Reading a helical minibinder against a TolC family protein, one replacement at a time

Our target is a TolC family protein from Spongiibacter, and the chain we work with may be only one domain of it. Proteins of this family are best known as outer-membrane channels through which bacteria export molecules.

The target chain reads: LFVPFSMAKRCLANWGRFIPLFSAARNRGEEKAAHAEFNSQSYRREDRELKLGARLYRAWQAFQQNQLAAKTLQTRIIPTLESAQSQTRLAYEQGRYRYTDWLAVQNELLDARRRLIHAATAALHNQTLIEQLTATPLAEEASHDD

The binder is a minibinder of 74 residues, and the starting design reads: SLTKKEKLMIEKDKSFKEIQKENKELEKLMEEFAKKPSPKLKNKIEKSMKKIEKSLDKFEKIPDELAEEEKKDQ

Structure prediction before any mutation:
């Protein structure tokens, strides 16, 4: 909801810079002579790059999951619960339902709204983290003059 | 008393309707952000989400004596 589909494509393009680097390092494993001290600096550099790539991938996965969750809550779950709440209120007013039956549906709707807030907040956080890790804004960068 | 219970029920209903209004405003802001992202809209969305979360906490804290009475009858 906060990130247009075209921005997701730009984020994927930025990830391409990491993938070739990891592949090249992986393919050069035939020099097994662990000149342990000689190779320790290269290992530490590769380790940092792998850890950064893993963080970016996890942030991207989390972003996709939170965006999907927020979209599903906003477009399917909450409207369905709103309809159910209206019908349950009518049934309660007609004496067919107890107050706690109506309140249970109301609480389900409010819980869904809380989950929407949490998913949207997490998605914004994921977006910021991806931008930090790639040094590239995922949203169109706004003018400093607003 | 029925009057006390009715006051609490009205208070909960009012709080629930306030949350509904606030959620519709958030939805509008999110649609605007999807069309044209900006730091100003992002800030408005964050403020709107905080407002809704406070309203949700307020709703949960309103006592519900009718619900307590009905649970005893189960």
């Amino acid at each position: 909801l906060f990130v247009p589909f075209s921005m997701a494509k730009r984020c994927l393009a930025n990830w391409g810079r990491f993938i070739p680097l990891f592949s090249a390092a992986r393919n050069r494993g035939e020099e097994k002579a662990a000149h342990a001290e000689f190779n320790s600096q290269s290992y530490r550099r590769e380790d940092r790059e792998l850890k950064l790539g893993a963080r970016l991938y996890r942030a991207w996965q989390a972003f996709q999951q939170n965006q999907l969750a927020a979209k599903t809550l906003q477009t399917r779950i909450i409207p369905t619960l709103e309809s159910a709440q209206s019908q349950t209120r009518l049934a309660y007013e007609q004496g067919r339902y107890r107050y706690t039956d109506w309140l249970a549906v109301q609480n389900e709707l409010l819980d869904a709204r809380r989950r929407l807030i949490h998913a949207a907040t997490a998605a914004l956080h994921n977006q910021t983290l991806i931008e930090q890790l790639t040094a590239t804004p995922l949203a169109e960068e706004a003018s400093h003059d607003d | 008393s029925l009057t006390k219970k009715e006051k609490l029920m009205i208070e909960k209903d009012k709080s629930f309707k306030e949350i509904q209004k606030e959620n519709k405003e958030l939805e509008k802001l999110m649609e605007e952000f999807a069309k044209k992202p900006s730091p100003k809209l992002k800030n408005k969305i964050e403020k709107s989400m905080k407002k809704i979360e406070k309203s949700l906490d307020k709703f949960e804290k309103i006592p519900d004596e009718l619900a307590e009475e009905e649970k005893k009858d189960q």

How does this design sit? It uses two helices, both lying against a helical surface of the target. On helix 1, the binder's M9 rests among the target's Y92, Y99 and W102, D13 forms a salt bridge with R89, and F16 lies over Q85, Q106, L109 and L110. On helix 2, M49 covers I117, A120 and T121, while D57 and E60 both pair with R114. Near the end of that helix, E70 hydrogen-bonds with Y99 and T100. So the surface is mixed: greasy patches, aromatic rings and several arginines. The structures here are computed, not measured, and every verdict on binding is likewise a calculation, resting on how a structure prediction model rated the interface. Each round starts from the current lead, which for now is the starting design.

What happens if two polar residues become aromatic, with Q20F on helix 1 and E70F near the end of helix 2? Prediction: a large loss in binding. The model no longer places the binder with confidence, so no new contacts can be read. In the lead, Q20 lies against the target's R113, and E70 packs on R98, Y99 and T100 while hydrogen-bonding with the last two. Phenylalanine's side chain cannot make such bonds, which probably contributes. The starting design remains the current lead.

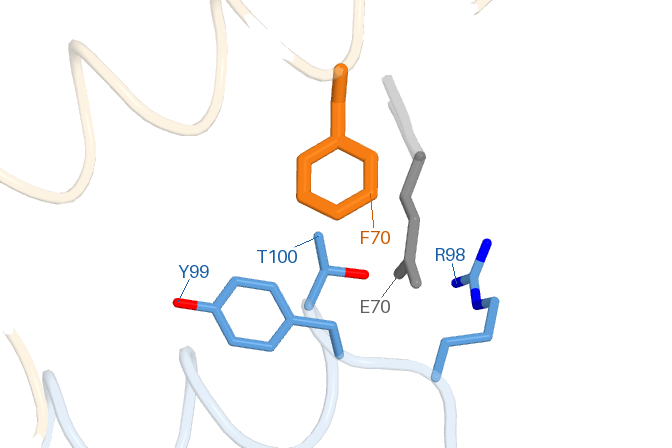
Close-up of E70F laid onto the earlier design's pose, with the old side chain in gray, the new one in orange and the target's R98, Y99 and T100 in blue. Only one of the repeated predictions is pictured each time, with dashes for its possible hydrogen bonds; the text follows the consensus of the predictions, so the two can differ.

Now take three positions that face the target: F16Q and N23Q on helix 1, with E60W on helix 2. Does the interface survive? Prediction: the trio is strongly damaging. Again there is no trustworthy placement. What was at stake is clear: F16's packing on Q85, Q106, L109 and L110, N23's contact with R113, and E60's salt bridge with R114. Tryptophan carries no charge, so it cannot replace that salt bridge, a likely part of the cost. The lead is unchanged.

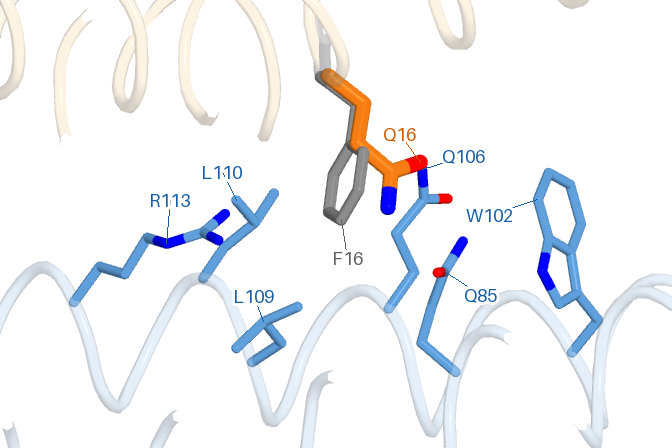
Close-up of F16Q laid onto the earlier design's pose, with the target's Q85, W102, Q106, L109, L110 and R113.

Suppose position 16 is simply cut back, F16A, while E27L puts a greasy side chain further along helix 1. Better or worse? Prediction: binding is severely reduced. The model loses its grip on the pose. Alanine is far smaller than phenylalanine and can cover little of the surface F16 covered, which may be one reason. E27 had packed on the target's Q74, and its share of the loss cannot be separated. We keep the starting design.

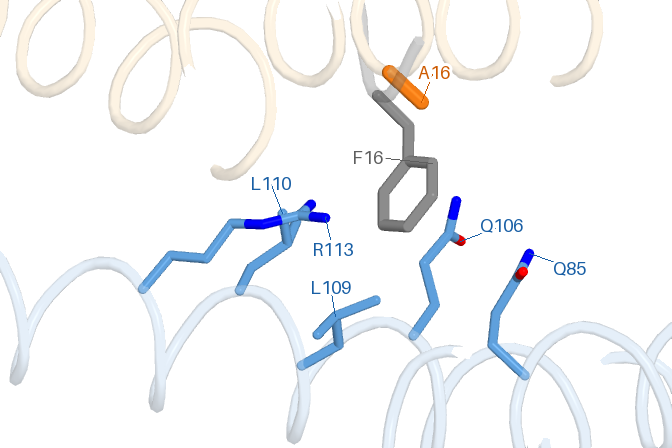
Close-up of F16A laid onto the earlier design's pose, with the target's Q85, Q106, L109, L110 and R113.

The next round works at the two ends of the binder: M9F near the start, E70I and Q74I near the finish. Do more hydrophobic ends help? Prediction: they destabilize the complex badly, with no confident arrangement left. M9 had packed on Y92, Y99 and W102, and Q74 of the binder on the target's R98. Isoleucine cannot hydrogen-bond through its side chain, so E70's links to Y99 and T100 would go, a plausible contributor. The lead stands.

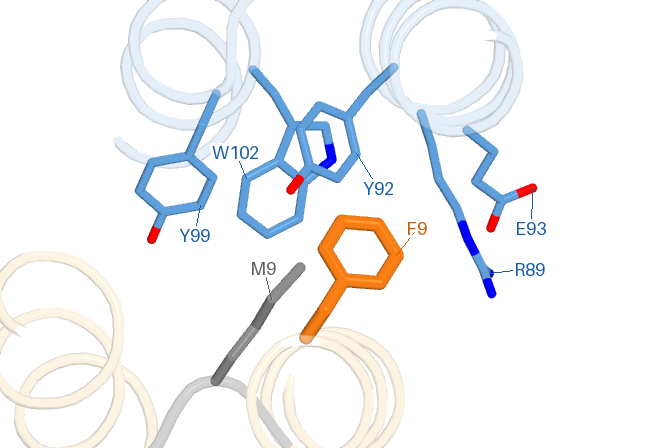
Close-up of M9F, with the target's R89, Y92, E93, Y99 and W102.

What about helix 2 on its own, with P39K at its beginning, M49F in its middle and A67N towards its end? Prediction: a heavy loss. P39 has no steady contact with the target, and A67 packs on Y99. M49 lies against I117, A120 and T121, where phenylalanine is bulkier and more rigid than methionine; a poor fit there is a reasonable suspicion, though the three changes arrive together and the new pose is unreliable. Nothing is carried forward.

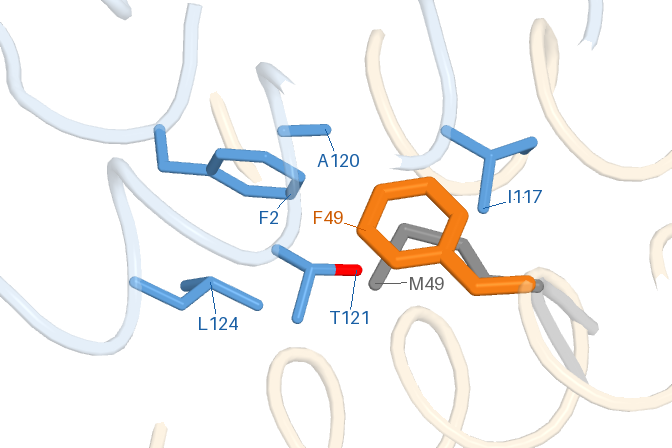
Close-up of M49F laid onto the earlier design's pose, with the target's F2, I117, A120, T121 and L124.

F33W and A34T sit at the end of helix 1, where the binder hardly meets the target, and D64L sits on helix 2. Is this a gentler round? Prediction: no, the combination is highly damaging. F33 makes no steady contact and A34 only grazes L1 and P4. D64, however, both packs on Y99 and hydrogen-bonds with it, and leucine cannot keep that bond, which may account for part of the drop. No new pose can be trusted, and the lead stays put.

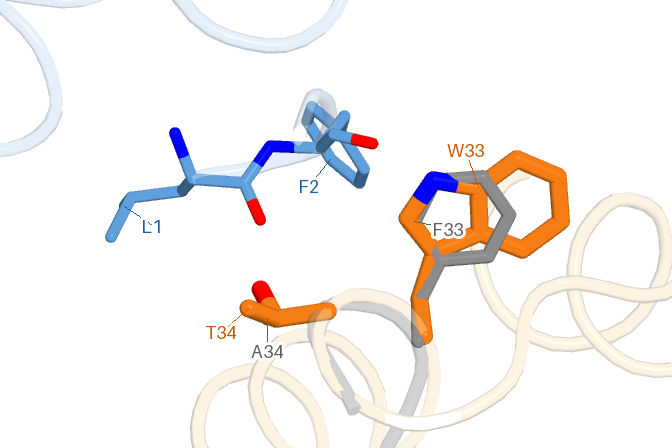
Close-up of F33W and A34T laid onto the earlier design's pose, with the target's L1 and F2.

Can helix 2 accept E53A, L56Y and E70P at once? Prediction: binding falls sharply, and the model finds no dependable pose. E53 merely brushes R114 and H118, while L56 packs on L110 and R114. Proline tends to disturb a helix and has no side chain able to hydrogen-bond, so E70P is a natural suspect. It remains only a suspect, since all three changes are tested together. The starting design is still the current lead.

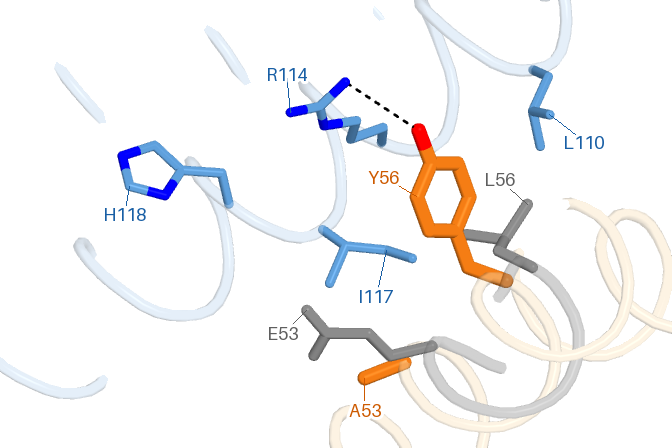
Close-up of L56Y and E53A, with the target's L110, R114, I117 and H118.

Back on helix 1, consider N23L, M30V and F33Y. Two of these are fairly conservative; does that protect the complex? Prediction: it does not, and a large loss follows. N23 had touched R113, M30 had packed on F2, and F33 had no steady partner. These modest contacts do not explain so steep a fall, and without a confident pose there are no new ones to consult. The lead does not change.

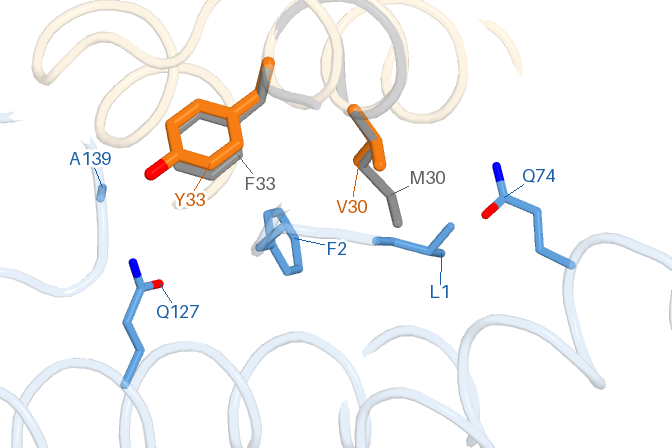
Close-up of F33Y and M30V laid onto the earlier design's pose, with the target's L1, F2, Q74, Q127 and A139.

Now pair M9A on helix 1 with L56Y, a replacement already met in other company, on helix 2. What follows? Prediction: the complex is strongly destabilized. Alanine is much shorter than methionine, so it would surrender most of the packing on Y92, Y99 and W102, a likely part of the trouble. L56 had packed on L110 and R114, but whether tyrosine could do so cannot be seen, because the pose is not reliable. We stay with the same lead.

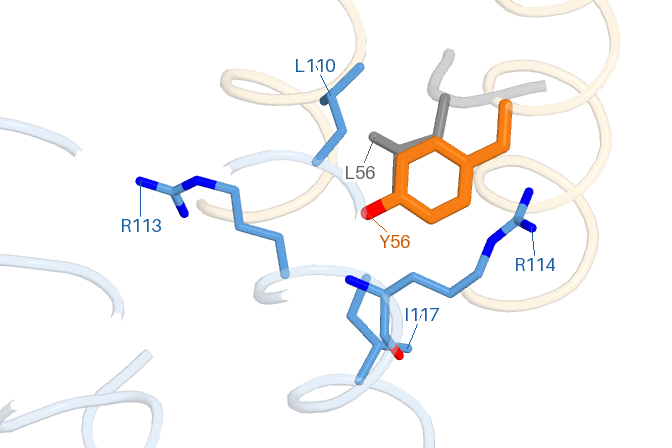
Close-up of L56Y, with the target's L110, R113, R114 and I117.

Perhaps closer relatives do better: F16I keeps a hydrophobic side chain and E70D keeps a negative charge. Do they? Prediction: the pair still brings a large loss. F16's contacts with Q85, Q106, L109 and L110 and E70's bonds with Y99 and T100 can no longer be traced with confidence. Aspartate is shorter than glutamate and may not reach the same partners, so matching the charge may not be enough. The lead holds.

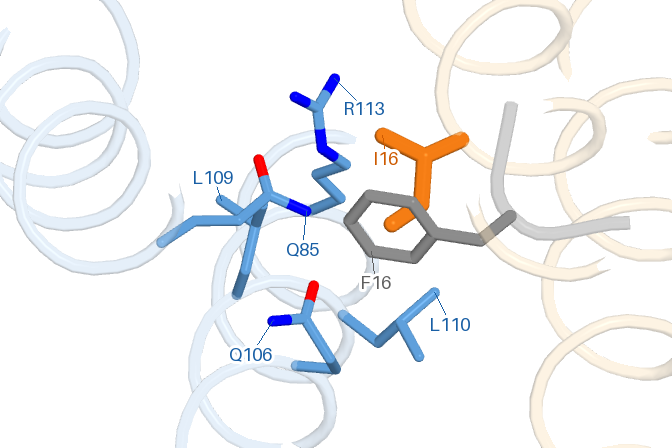
Close-up of F16I, with the target's Q85, Q106, L109, L110 and R113.

This round joins F33H at the end of helix 1 with I45V and I52P on helix 2. Should a proline inside a helix worry us? Prediction: binding is essentially unchanged. P52 still packs on the target's I117, as I52 did. V45 now packs on L124 where I45 only brushed F2, and H33 just grazes L124 and Q127. Elsewhere E27 gains L116, M30 gains A120 and M49 gains L124. These are small hydrophobic adjustments, which may be why the balance barely moves. None of them is carried forward.

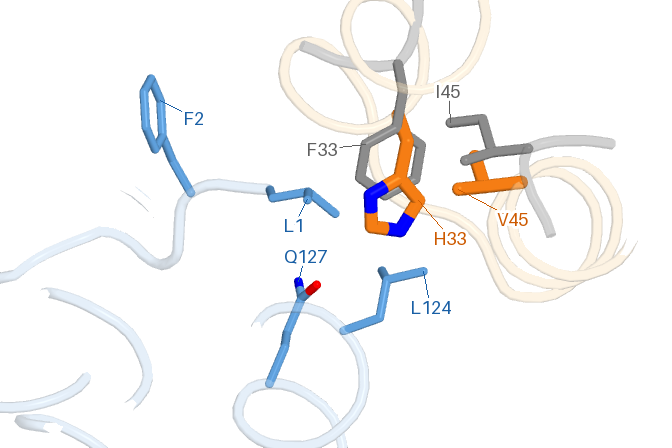
Close-up of F33H and I45V, with the target's L1, F2, L124 and Q127.

What if helix 1 receives a much larger side chain, I19W, while E70L removes a charge from helix 2? Prediction: the pair is severely damaging. I19 had packed on the target's L110, and E70 had held Y99 and T100 by hydrogen bonds. Leucine's side chain can offer no such bonds, which probably costs something, although the effect of the tryptophan cannot be told apart from it. The pose is lost, and the lead is kept.

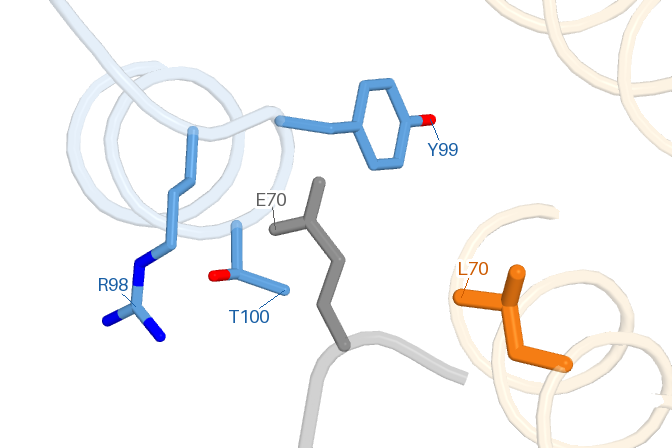
Close-up of E70L laid onto the earlier design's pose, with the target's R98, Y99 and T100.

F16Q returns, this time with E60Q, which swaps an acid for its neutral counterpart of similar size. Does the milder partner rescue it? Prediction: no, binding is again greatly reduced. F16's packing is at risk as before, and glutamine has no charge with which to form E60's salt bridge with R114, a fair partial explanation. With both changes made together and no confident pose, neither can be blamed alone. The starting design remains in front.

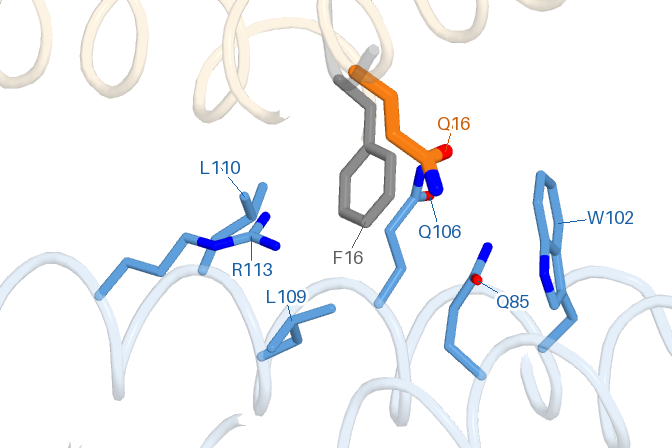
Close-up of F16Q laid onto the earlier design's pose, with the target's Q85, W102, Q106, L109, L110 and R113.

Position 16 now becomes acidic, F16D, together with F33Y on helix 1 and M49L on helix 2. Can an acid stand where a phenylalanine stood? Prediction: a large gain. F16's hydrophobic contacts give way to a hydrogen bond with Q85 and a salt bridge with R113. Y33 packs on L124 and Q127, where F33 had no steady contact, and L49 keeps I117, A120 and T121. The whole pose shifts: K5 hydrogen-bonds with Y92, and K12 bonds with Q85 and packs on W102, while M9 lets go of Y92 and Y99 and I19 of L110. Opposite charges at D16 and R113 plausibly help, but the credit belongs to the set. All three replacements are carried forward in a new current lead.

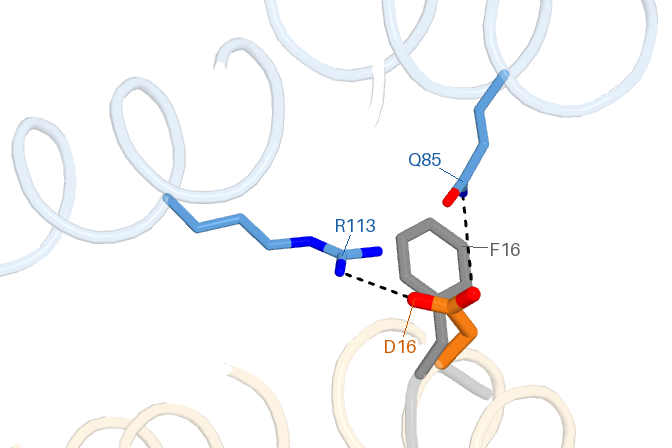
Close-up of F16D, with the old binder laid onto the new pose and the target's Q85 and R113.

From this lead, try Y33W, P37I in the loop between the helices, and K42L at the start of helix 2. Is more hydrophobic surface welcome here? Prediction: the complex is badly destabilized. Y33 had packed on L124 and Q127, P37 had no steady contact, and K42 had hydrogen-bonded with T128. Leucine cannot make that last bond, which may be part of the answer. No reliable pose shows the rest, and the lead with D16, Y33 and L49 is retained.

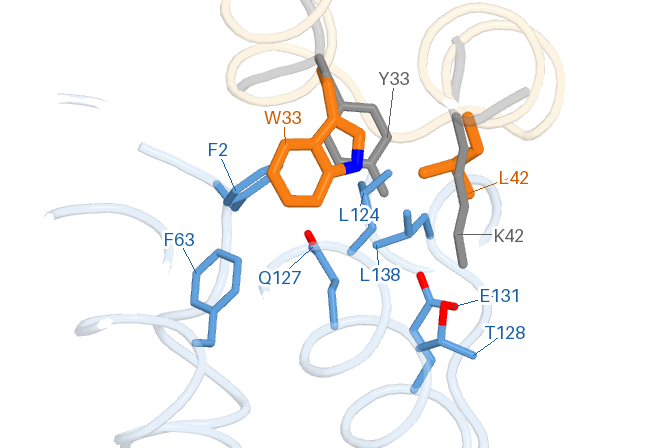
Close-up of Y33W and K42L laid onto the earlier design's pose, with the target's F2, F63, L124, Q127, T128, E131 and L138.

Towards the end of helix 2, what do P63T and L66M do? Prediction: they are tolerated, with no real change in binding. P63 packs on Q106 and its backbone hydrogen-bonds with Y99; T63 still packs on Q106 and now hydrogen-bonds with it, but the bond to Y99 goes. M66 keeps Y99 and adds W102 and L103. M9 recovers Y92 and Y99, while D16 loses its bond with Q85 and L49 its contact with A120. Gains and losses seem roughly to cancel. The lead is not replaced.

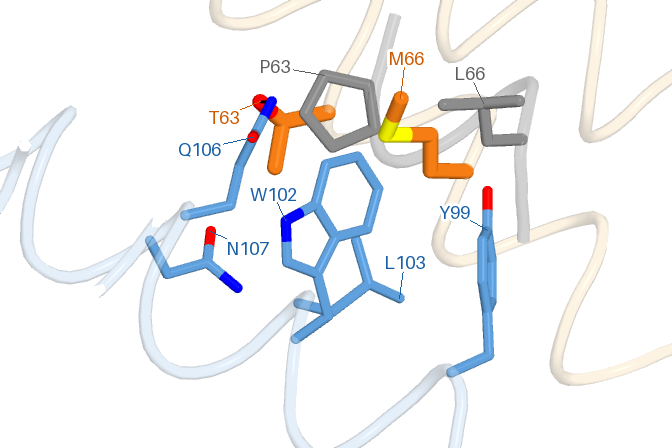
Close-up of P63T and L66M, with the target's Y99, W102, L103, Q106 and N107.

Two tyrosines and a charge reversal come next: M30Y, K42E and L49Y. Does the interface adapt? Prediction: a large loss. This time the contacts can be read. Y30 only skims A120, on which M30 had packed, and Y49 keeps I117 and T121 but gives up A120. E42 loses the bond with T128 and lies close to the target's E131, where two negative charges should repel, a likely contributor. The pose shifts as well, and the hydrogen bonds from K5 to Y92 and from K12 to Q85 disappear. The lead is untouched.

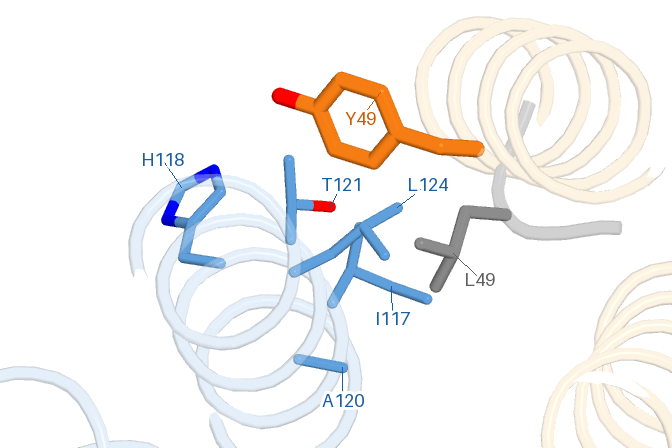
Close-up of L49Y, with the target's I117, H118, A120, T121 and L124.

Finally for helix 1, N23R adds a long, positively charged side chain, while P63L changes helix 2. Is another positive charge wise beside the target's R113? Prediction: a plain gain. N23 had barely touched its surroundings. R23 forms a salt bridge with E82, hydrogen-bonds with Q74, and packs on Q74, I78 and L116, all despite sitting near R113. L63 loses the backbone bond with Y99 but packs on Q106, N107 and L110. K12 and E27 gain bonds with Q106 and Q74, while L56 loses I117, A67 loses Y99 and E70 loses a bond with Y92. The attraction between R23 and E82 probably outweighs the nearby like charge, though P63L may share the credit. Both replacements are carried forward.

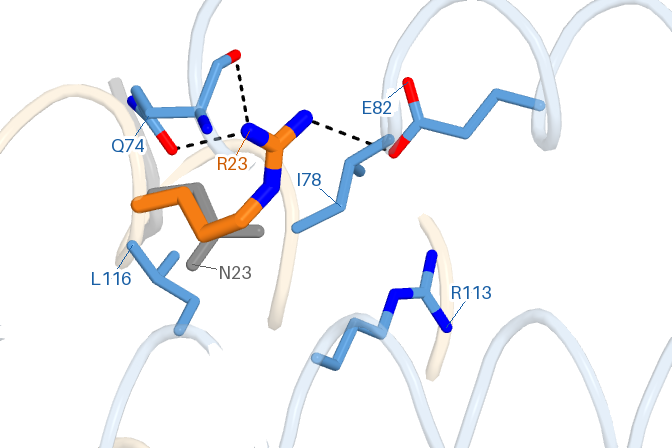
Close-up of N23R, with the target's Q74, I78, E82, R113 and L116.

The best design overall is therefore this one, which carries F16D, N23R, F33Y, M49L and P63L and has a large predicted gain over the start: SLTKKEKLMIEKDKSDKEIQKERKELEKLMEEYAKKPSPKLKNKIEKSLKKIEKSLDKFEKILDELAEEEKKDQ

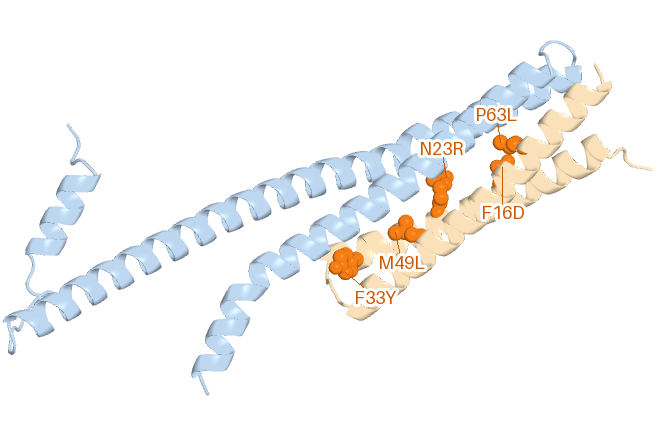
The whole final complex, with the target in pale blue, the binder in pale orange and the side chains that differ from the start as orange spheres.

So what does this target want from a binder? The predictions favor charges set opposite its own. Acids at 13, 16, 57 and 60 meet R89, R113 and R114, and an arginine at 23 meets E82 while bonding with Q74. At 16, glutamine, alanine and isoleucine all appear in losing sets, whereas aspartate belongs to a winning one. At 23, glutamine and leucine fare badly in company and arginine does well.

Between the charges, the predictions favor hydrophobic side chains of moderate size. Leucine at 49 suits I117, A120 and T121, while both aromatic residues tried there come with large losses. Leucine at 56 packs on L110 and the neighboring arginines, and tyrosine there appears only in losing rounds. Methionine at 9 looks worth keeping, since neither phenylalanine nor alanine succeeds. Leucine at 63 belongs to a gain, and position 66 seems to accept leucine or methionine.

At the edges, polar contacts seem to matter. Glutamate at 70, beside Y99 and T100, is best left alone: five different substitutes, even aspartate, all sit in losing sets. Lysine at 42 bonds with T128, and neither leucine nor glutamate does well in its place. Tyrosine at 33 depends on its company, failing in one set and succeeding in another. What the predictions advise against is trading a bonded polar residue for a greasy one, crowding position 49 with a ring, or placing an acid near E131. Most of these replacements were tested in groups, so each lesson is a strong hint to be tested singly, not a settled rule.